Substitutions in a minibinder against a Bacillales ABM domain-containing protein

The target was an ABM domain-containing protein from Bacillales.

Target sequence: MSQFSLFGKFTVEEENRDLLADILLEAAESMKEQEACEVYIVSVSESEADAVYVYETWRDEEAHQASLSLEVTQKLISRAKPIITGMERIQSLKTLGGKGV

Starting minibinder: SELKAKEVFLQNVKTFYGLPDLKLSDLDFIVIPEKNGVYDLGARHEGEKYKLIYDEKNDRYSFVIDFEGAKKAFEALYERYLALKAQ

Predicted complex (target, then binder):
């Protein structure tokens, strides 16, 4: 079965990028408890001081949608929201397979 | 479709503002459809203003989150909407 992947970014003021990245890395750590989440990767670009990128792979889209209602997810959102200026879904993807998945 | 765009918008408001019981009918929408399935959307709820752009063809969107940015973007959309209505 193919999986559901998301590539997105959060924008922040430059002084808050590292704080946001740390919050999202905590989210990534909590995903170890989520069997339906296969990949959760937090990245930054040297050319963009105002963004943090997240690549996620979930069993299916419904599993990702259900994760947004989890108490742990909502607590992480409430911590991040005060410093985030925006969020973009860059692409949703049907993951066909590959190394690491 | 405009309905799909509104549903994407609603889900983001519910998620980022912790409003799990919010319904489409609770939001006062402004929608300007653009080319190629892109929608420029604003919404109001209980004095708060929200802004989202949805590209249905590519299933992409951007959602403005910071308080002042969302207000400014909503107000710019509203002025554009009024101008289009006046034509």
């Amino acid at each position: 079965m193919s999986q559901f992947s998301l590539f997105g970014k959060f924008t922040v003021e430059e002084e808050n990028r590292d704080l946001l990245a740390d919050i999202l890395l905590e989210a990534a750590e909590s995903m170890k408890e989520q069997e339906a989440c296969e990949v959760y990767i937090v990245s930054v670009s040297e050319s963009e001081a105002d963004a943090v990128y997240v690549y996620e792979t979930w069993r299916d889209e419904e599993a990702h949608q259900a994760s947004l209602s989890l108490e742990v997810t909502q607590k992480l959102i409430s911590r991040a929201k005060p410093i985030i200026t925006g969020m973009e879904r860059i692409q949703s993807l049907k993951t066909l397979g590959g190394k690491g998945v | 479709s405009e309905l799909k765009a509104k549903e994407v918008f609603l889900q983001n408001v519910k998620t980022f503002y912790g409003l799990p019981d919010l319904k489409l009918s609770d939001l006062d929408f402004i929608v300007i459809p653009e080319k190629n399935g892109v929608y420029d959307l604003g919404a109001r709820h209980e004095g708060e203003k929200y802004k989202l752009i949805y590209d249905e063809k590519n299933d992409r969107y951007s959602f403005v989150i910071d308080f002042e940015g969302a207000k400014k973007a909503f107000e710019a959309l509203y002025e554009r909407y009024l101008a289009l209505k006046a034509q």

All structures and binding outcomes here are computed predictions, with no affinity measurements behind them.

Trial 1. The substitution p.Tyr17Phe fell in the binder's first helix, where the tyrosine lay against Lys81 on a target helix. It was predicted to improve binding and was carried forward. Phenylalanine kept the same contact, so the contacts do not explain the gain; perhaps the hydroxyl had been costly to shield from water.

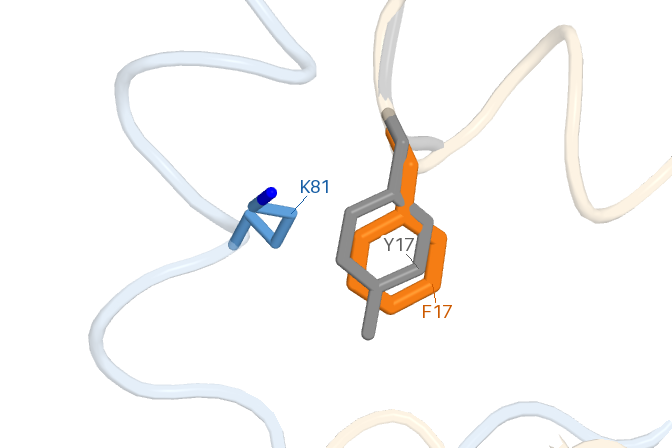
Binder p.Tyr17Phe beside target Lys81, with the old side chain gray, the new one orange and target residues blue. Only one of the repeated predictions is pictured each time, with dashes for its possible hydrogen bonds; the text goes by what most predictions agree on, which may be fewer bonds.

Trial 2. Next, p.Phe16Gln was paired with p.Ser62Ile. Phe16, in the first helix, rested on target Phe10, Ile77 and Met87, while Ser62, in the binder's fourth strand, only grazed target Met87 and Glu88. The pair came out far behind in the prediction, with no reliable binding arrangement. A polar amide probably suited that greasy patch poorly, although the bulkier isoleucine may have contributed.

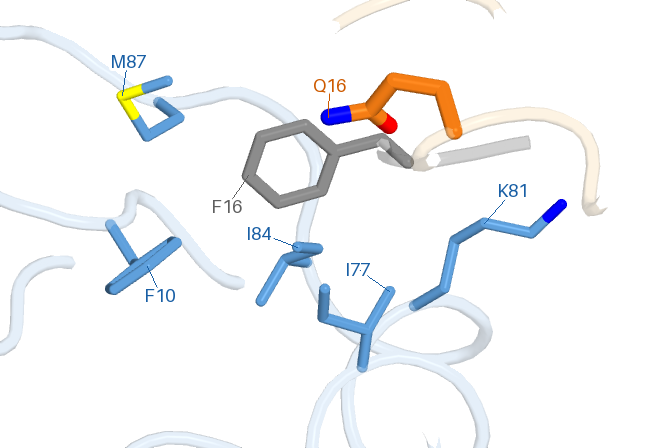
Binder p.Phe16Gln, overlaid on the earlier design's pose, with target Phe10, Ile77, Lys81, Ile84 and Met87.

Trial 3. On the fourth strand, p.Tyr61Ala removed a ring that lay against target Met87 and Arg89, at a position also paired backbone to backbone with Arg89. Predicted binding weakened sharply, and the binder could not be placed with confidence. Alanine can make the same backbone hydrogen bonds, so the lost side-chain packing was the likely cause.

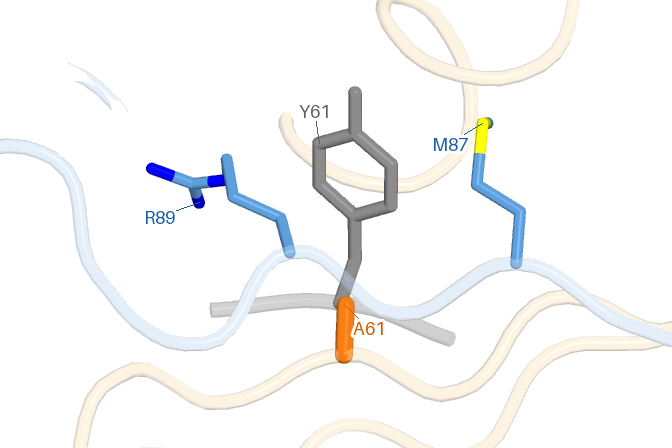
Binder p.Tyr61Ala with target Met87 and Arg89.

Trial 4. In the loop after that strand, p.Asp66Gly replaced a residue that touched target Thr85 and made a backbone hydrogen bond to it. This was predicted to be very harmful. Glycine merely brushed target Ile84, the bond to Thr85 was gone, and binder Gln11 lost its hydrogen bond to target Gln65. Glycine's flexibility may have loosened the end of the paired segment.

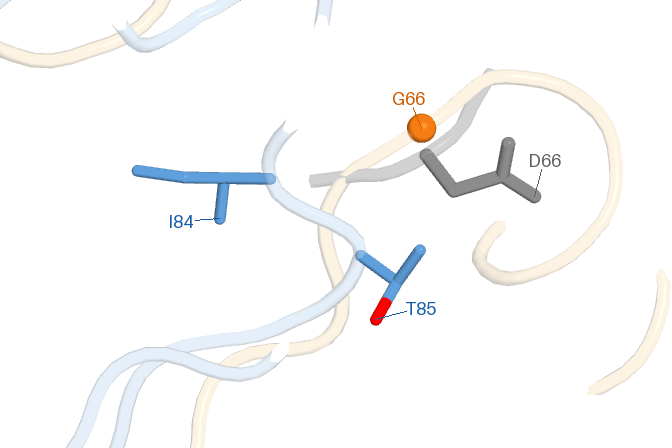
Binder p.Asp66Gly with target Ile84 and Thr85.

Trial 5. Two strand neighbours changed together, p.Arg60His and p.Tyr61Gln. Arg60 lay on target Ile90 and hydrogen bonded to its backbone, while Tyr61 covered target Met87 and Arg89. The prediction put this variant far behind. Histidine still touched Ile90 but lost the hydrogen bond; glutamine kept the backbone pairing and packing with Arg89 but left Met87. Either loss could have mattered.

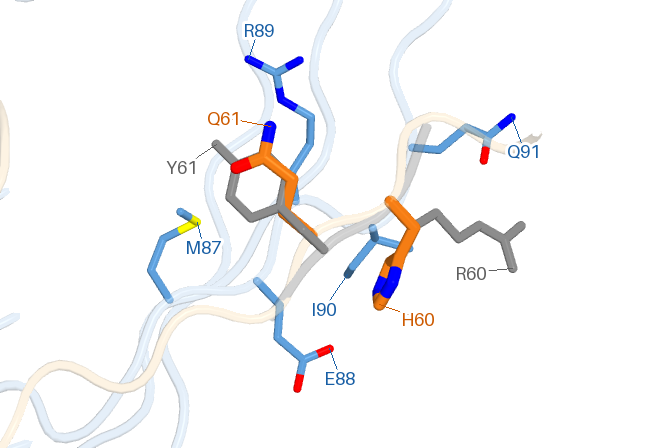
Binder p.Arg60His and p.Tyr61Gln with target Met87, Glu88, Arg89, Ile90 and Gln91.

Trial 6. Here p.Tyr61Phe, at the ring over target Met87 and Arg89, accompanied p.Asp66Pro, at the loop residue bonded to the backbone of target Thr85. Together they were predicted to impair binding severely, and no dependable pose emerged. Proline was the likelier culprit, since it lacks an amide hydrogen and restricts the backbone, whereas phenylalanine preserves the ring.

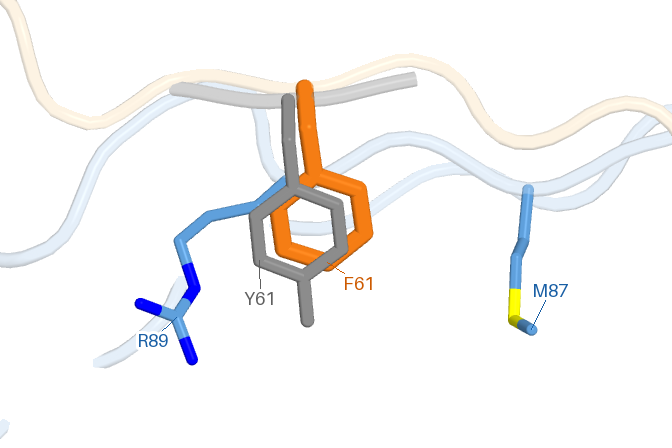
Binder p.Tyr61Phe with target Met87 and Arg89.

Trial 7. With p.Phe17Met, a flexible chain replaced the ring resting on target Lys81. The substitution was predicted to be harmless but brought no gain, so Phe17 stayed. Methionine made only glancing contact with Lys81, which suggested that close aromatic packing there was not essential.

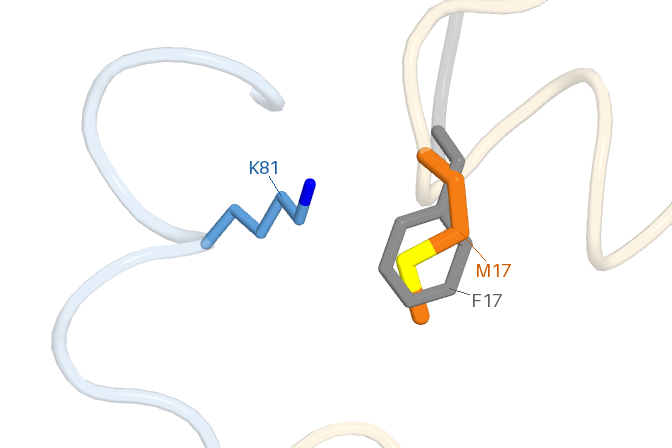
Binder p.Phe17Met with target Lys81.

Trial 8. This trial combined p.Ile53Val, at a third-strand position without steady target contact, with p.Tyr61Arg, at the ring on target Met87 and Arg89. It came out behind the best design so far in the prediction. Val53 remained out of steady contact. Arg61 kept the backbone pairing and packing with Arg89, but left Met87 and put two positive charges close together, a plausible source of the setback. Binder Phe16 also lost target Phe10, and binder Gln11 its hydrogen bond to target Gln65.

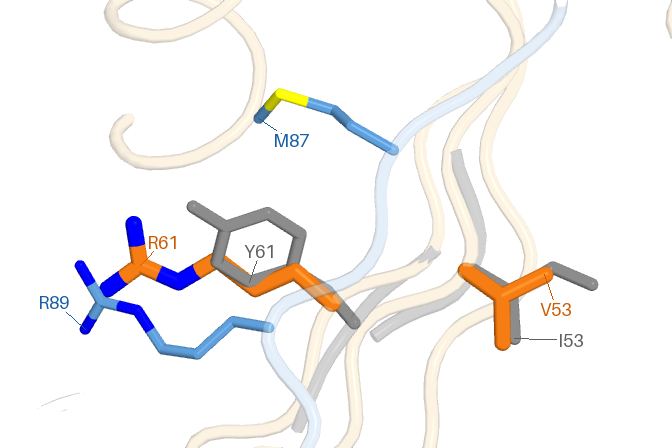
Binder p.Tyr61Arg and p.Ile53Val, with target Met87 and Arg89.

Trial 9. The substitutions p.Phe16Lys and p.Ile65Ser altered two hydrophobic residues. Phe16 sat on target Phe10, Ile77 and Met87; Ile65, in the loop, met target Lys81, Ile84 and Gly86 and paired with the backbone of Thr85. Binding was predicted to weaken greatly, and no convincing complex was found. Charged and polar groups probably served these largely nonpolar surfaces badly, though their effects could not be separated.

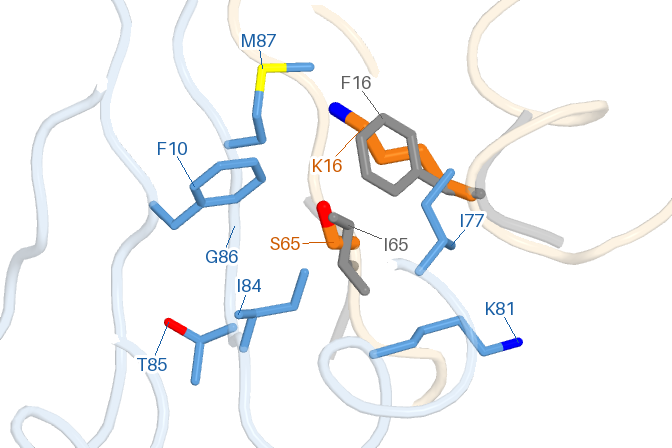
Binder p.Ile65Ser and p.Phe16Lys, overlaid on the earlier design's pose, with target Phe10, Ile77, Lys81, Ile84, Thr85, Gly86 and Met87.

Trial 10. In the first helix, p.Gln11His changed a residue that touched and hydrogen bonded to target Gln65. With it came p.Arg60Leu, at the residue lying on target Ile90 and bonded to its backbone. The combination was predicted to be highly harmful, leaving the binder's placement uncertain. Leucine's side chain cannot donate a hydrogen bond, and histidine may not have reproduced glutamine's, so two polar links were possibly lost at once.

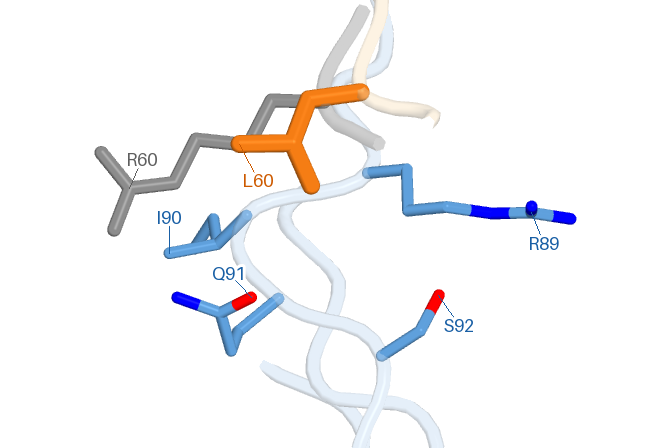
Binder p.Arg60Leu with target Arg89, Ile90, Gln91 and Ser92.

Trial 11. The substitution p.Tyr61Phe returned, now with p.Phe63Met. Tyr61 covered target Met87 and Arg89, whereas Phe63, on the same strand, engaged Met87 only through a backbone hydrogen bond. This pair came out ahead in the prediction, and both were kept. Phe61 preserved the tyrosine's contacts, and Met63 added packing against Met87 to its backbone bond. Binder Ile65 gained contact with target Thr85 and Met87, although binder Asp59 now lay near the like charge of target Glu61. Fuller enclosure of Met87 may explain the gain, which cannot be assigned to either substitution alone. The result also strengthened the case against proline in trial 6.

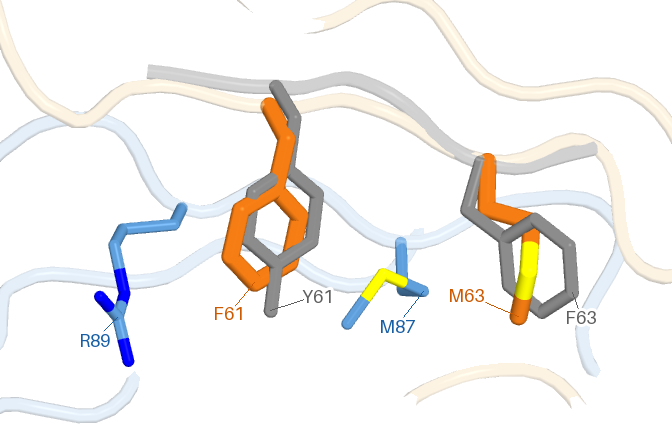
Binder p.Tyr61Phe and p.Phe63Met with target Met87 and Arg89.

Trial 12. Back in the first helix, p.Asn12Phe enlarged a residue that scarcely reached target Met87. It was predicted to impair binding. The ring engaged Met87 no better, and although binder Phe61 picked up target Glu88, binder Phe16 lost target Phe10. The extra bulk may have disturbed neighbouring packing without supplying any of its own.

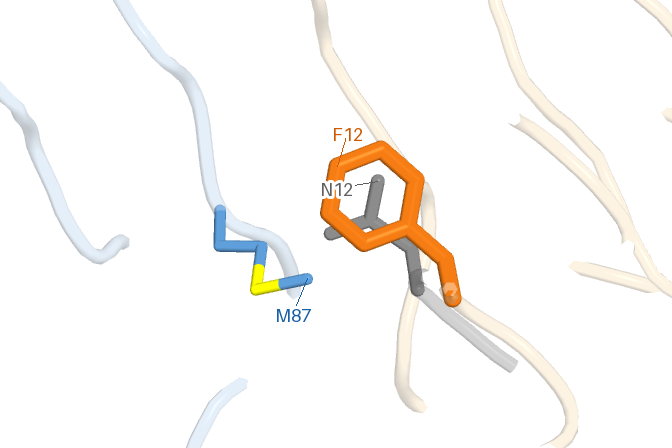
Binder p.Asn12Phe with target Met87.

Trial 13. Next came p.Phe16Trp with p.Lys49Pro. In the best design so far, Phe16 touched target Phe10 and Met87, and Lys49, in the third strand, had no lasting target contact. The pair was predicted to strengthen binding and was carried forward. Tryptophan spanned target Phe10, Ile77, Ile84 and Met87, while Pro49 stayed clear of the interface. The larger ring probably filled the hydrophobic patch better, though an effect of proline on the binder's fold could not be excluded.

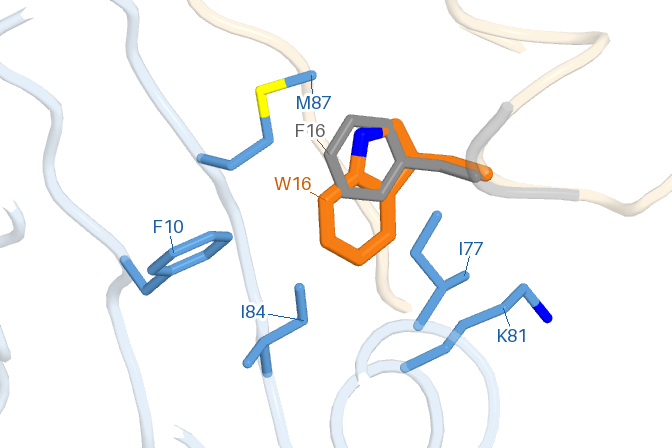
Binder p.Phe16Trp with target Phe10, Ile77, Lys81, Ile84 and Met87.

Trial 14. This variant carried p.Gln11Leu, at a residue now only skimming target Gln65 and Leu68, and p.Phe61Glu, at the ring on target Met87 and Arg89. It fell behind in the prediction. Leucine's contacts were equally faint. Glutamate kept the backbone pairing and formed a salt bridge with Arg89, but gave up Met87, and binder Asp66 lost its backbone bond to target Thr85. The charge pair apparently did not repay those losses.

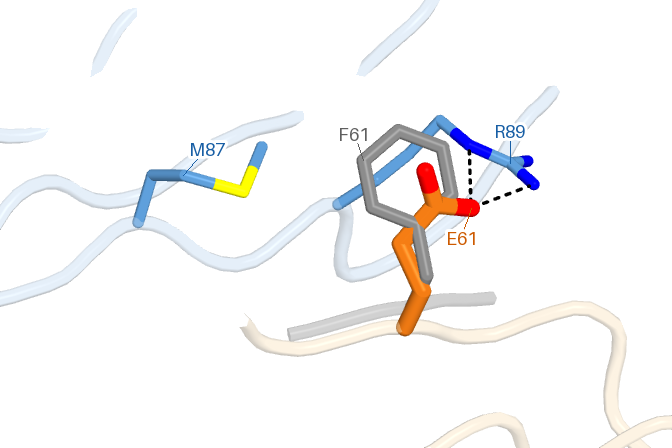
Binder p.Phe61Glu with target Met87 and Arg89.

Trial 15. The substitutions were p.Phe17Leu, at the ring against target Lys81, and p.Arg60Lys. Arg60 lay on target Ile90 and hydrogen bonded to both its backbone and Gln91. A large loss of binding was predicted. Leucine hardly reached Lys81, which binder Trp16 now touched. Lysine stayed on Ile90 but made neither hydrogen bond, and binder Asp66 lost its backbone bond to target Thr85. Since light contact at binder position 17 had been tolerated with methionine, the missing guanidinium group was the stronger suspect.

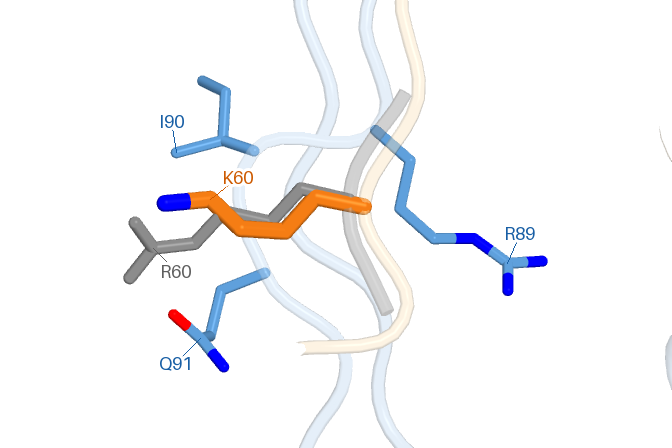
Binder p.Arg60Lys with target Arg89, Ile90 and Gln91.

Trial 16. Along the fourth strand, p.Asp59Gln was combined with p.Phe61Asp. Asp59 formed a salt bridge with target Arg89 and a hydrogen bond to Ser92, despite lying near target Glu61; Phe61 covered target Met87 and Arg89. These were predicted to be very harmful together. Gln59 only brushed target Arg89, Gln91 and Ser92. Asp61 took over the salt bridge and kept the backbone pairing, but left Met87, and binder Arg60 lost target Gln91. Moving the charge along the strand seemingly sacrificed both a polar network and hydrophobic packing.

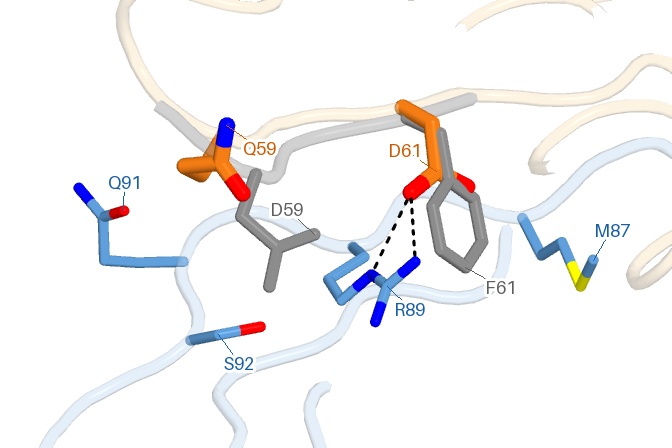
Binder p.Phe61Asp and p.Asp59Gln with target Met87, Arg89, Gln91 and Ser92.

Trial 17. The substitution p.Phe61Pro, at the ring over target Met87 and Arg89, was joined by p.Ile65Leu, at the loop residue lying along target Ile84 to Met87. The variant came out far behind in the prediction. Proline retained packing and a backbone bond with Arg89 but lost Met87. Leucine kept its backbone bond to target Thr85 while trading packing there for Lys81. Binder Arg60 lost its bond to target Gln91, and binder Asp66 its bond to Thr85. Proline may have distorted the strand, though leucine's share was unresolved.

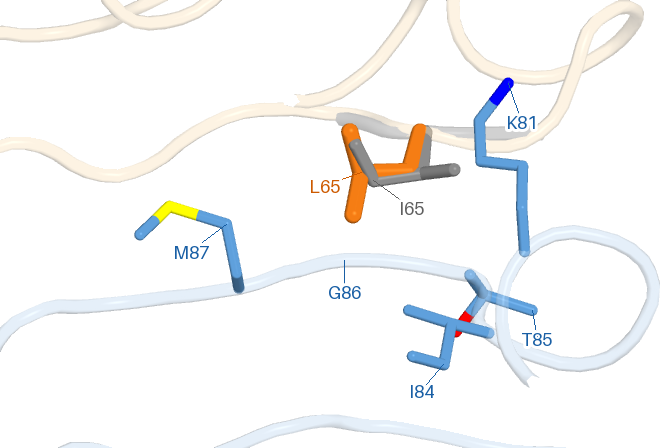
Binder p.Ile65Leu with target Lys81, Ile84, Thr85, Gly86 and Met87.

The best design overall came from trial 13 and carried p.Phe16Trp, p.Tyr17Phe, p.Lys49Pro, p.Tyr61Phe and p.Phe63Met. It came out far ahead of the starting design in the prediction, with a confidently modelled interface.

Final minibinder: SELKAKEVFLQNVKTWFGLPDLKLSDLDFIVIPEKNGVYDLGARHEGEPYKLIYDEKNDRFSMVIDFEGAKKAFEALYERYLALKAQ

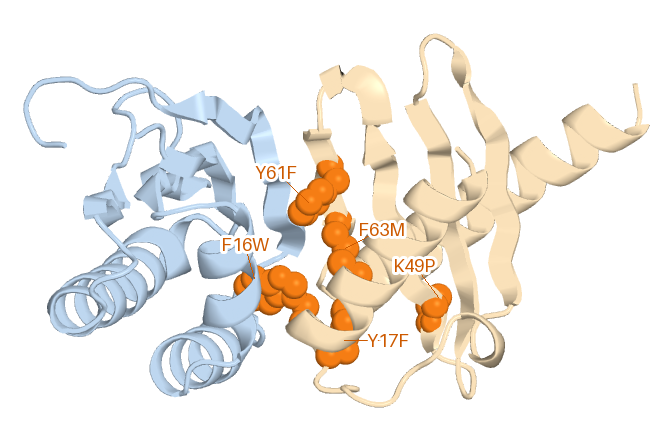
The whole final complex, with the target pale blue, the binder pale orange and side chains differing from the start as orange spheres.

The predictions favored a binder that paired along the target's strand, with backbone hydrogen bonds from binder positions 61, 63, 65 and 66 to target Arg89, Met87 and Thr85. Around target Met87 they favored nonpolar side chains: an aromatic ring at binder position 61, methionine at 63, isoleucine at 65, and a large aromatic at 16, where tryptophan also reached target Phe10, Ile77 and Ile84. Binder position 17, beside target Lys81, did equally well with phenylalanine or methionine.

At the strand's polar end, the favored binder residues were Asp59, for target Arg89 and Ser92, and Arg60, for the target's Ile90 backbone and Gln91. Even lysine did not reproduce that arginine's hydrogen bonds.

Many of these preferences rested on paired substitutions and remain inferences. With that caution, the predictions argued against polar residues at binder positions 16 and 65, phenylalanine at 12, glycine or proline at 66, and giving up the ring at 61, even for a salt bridge.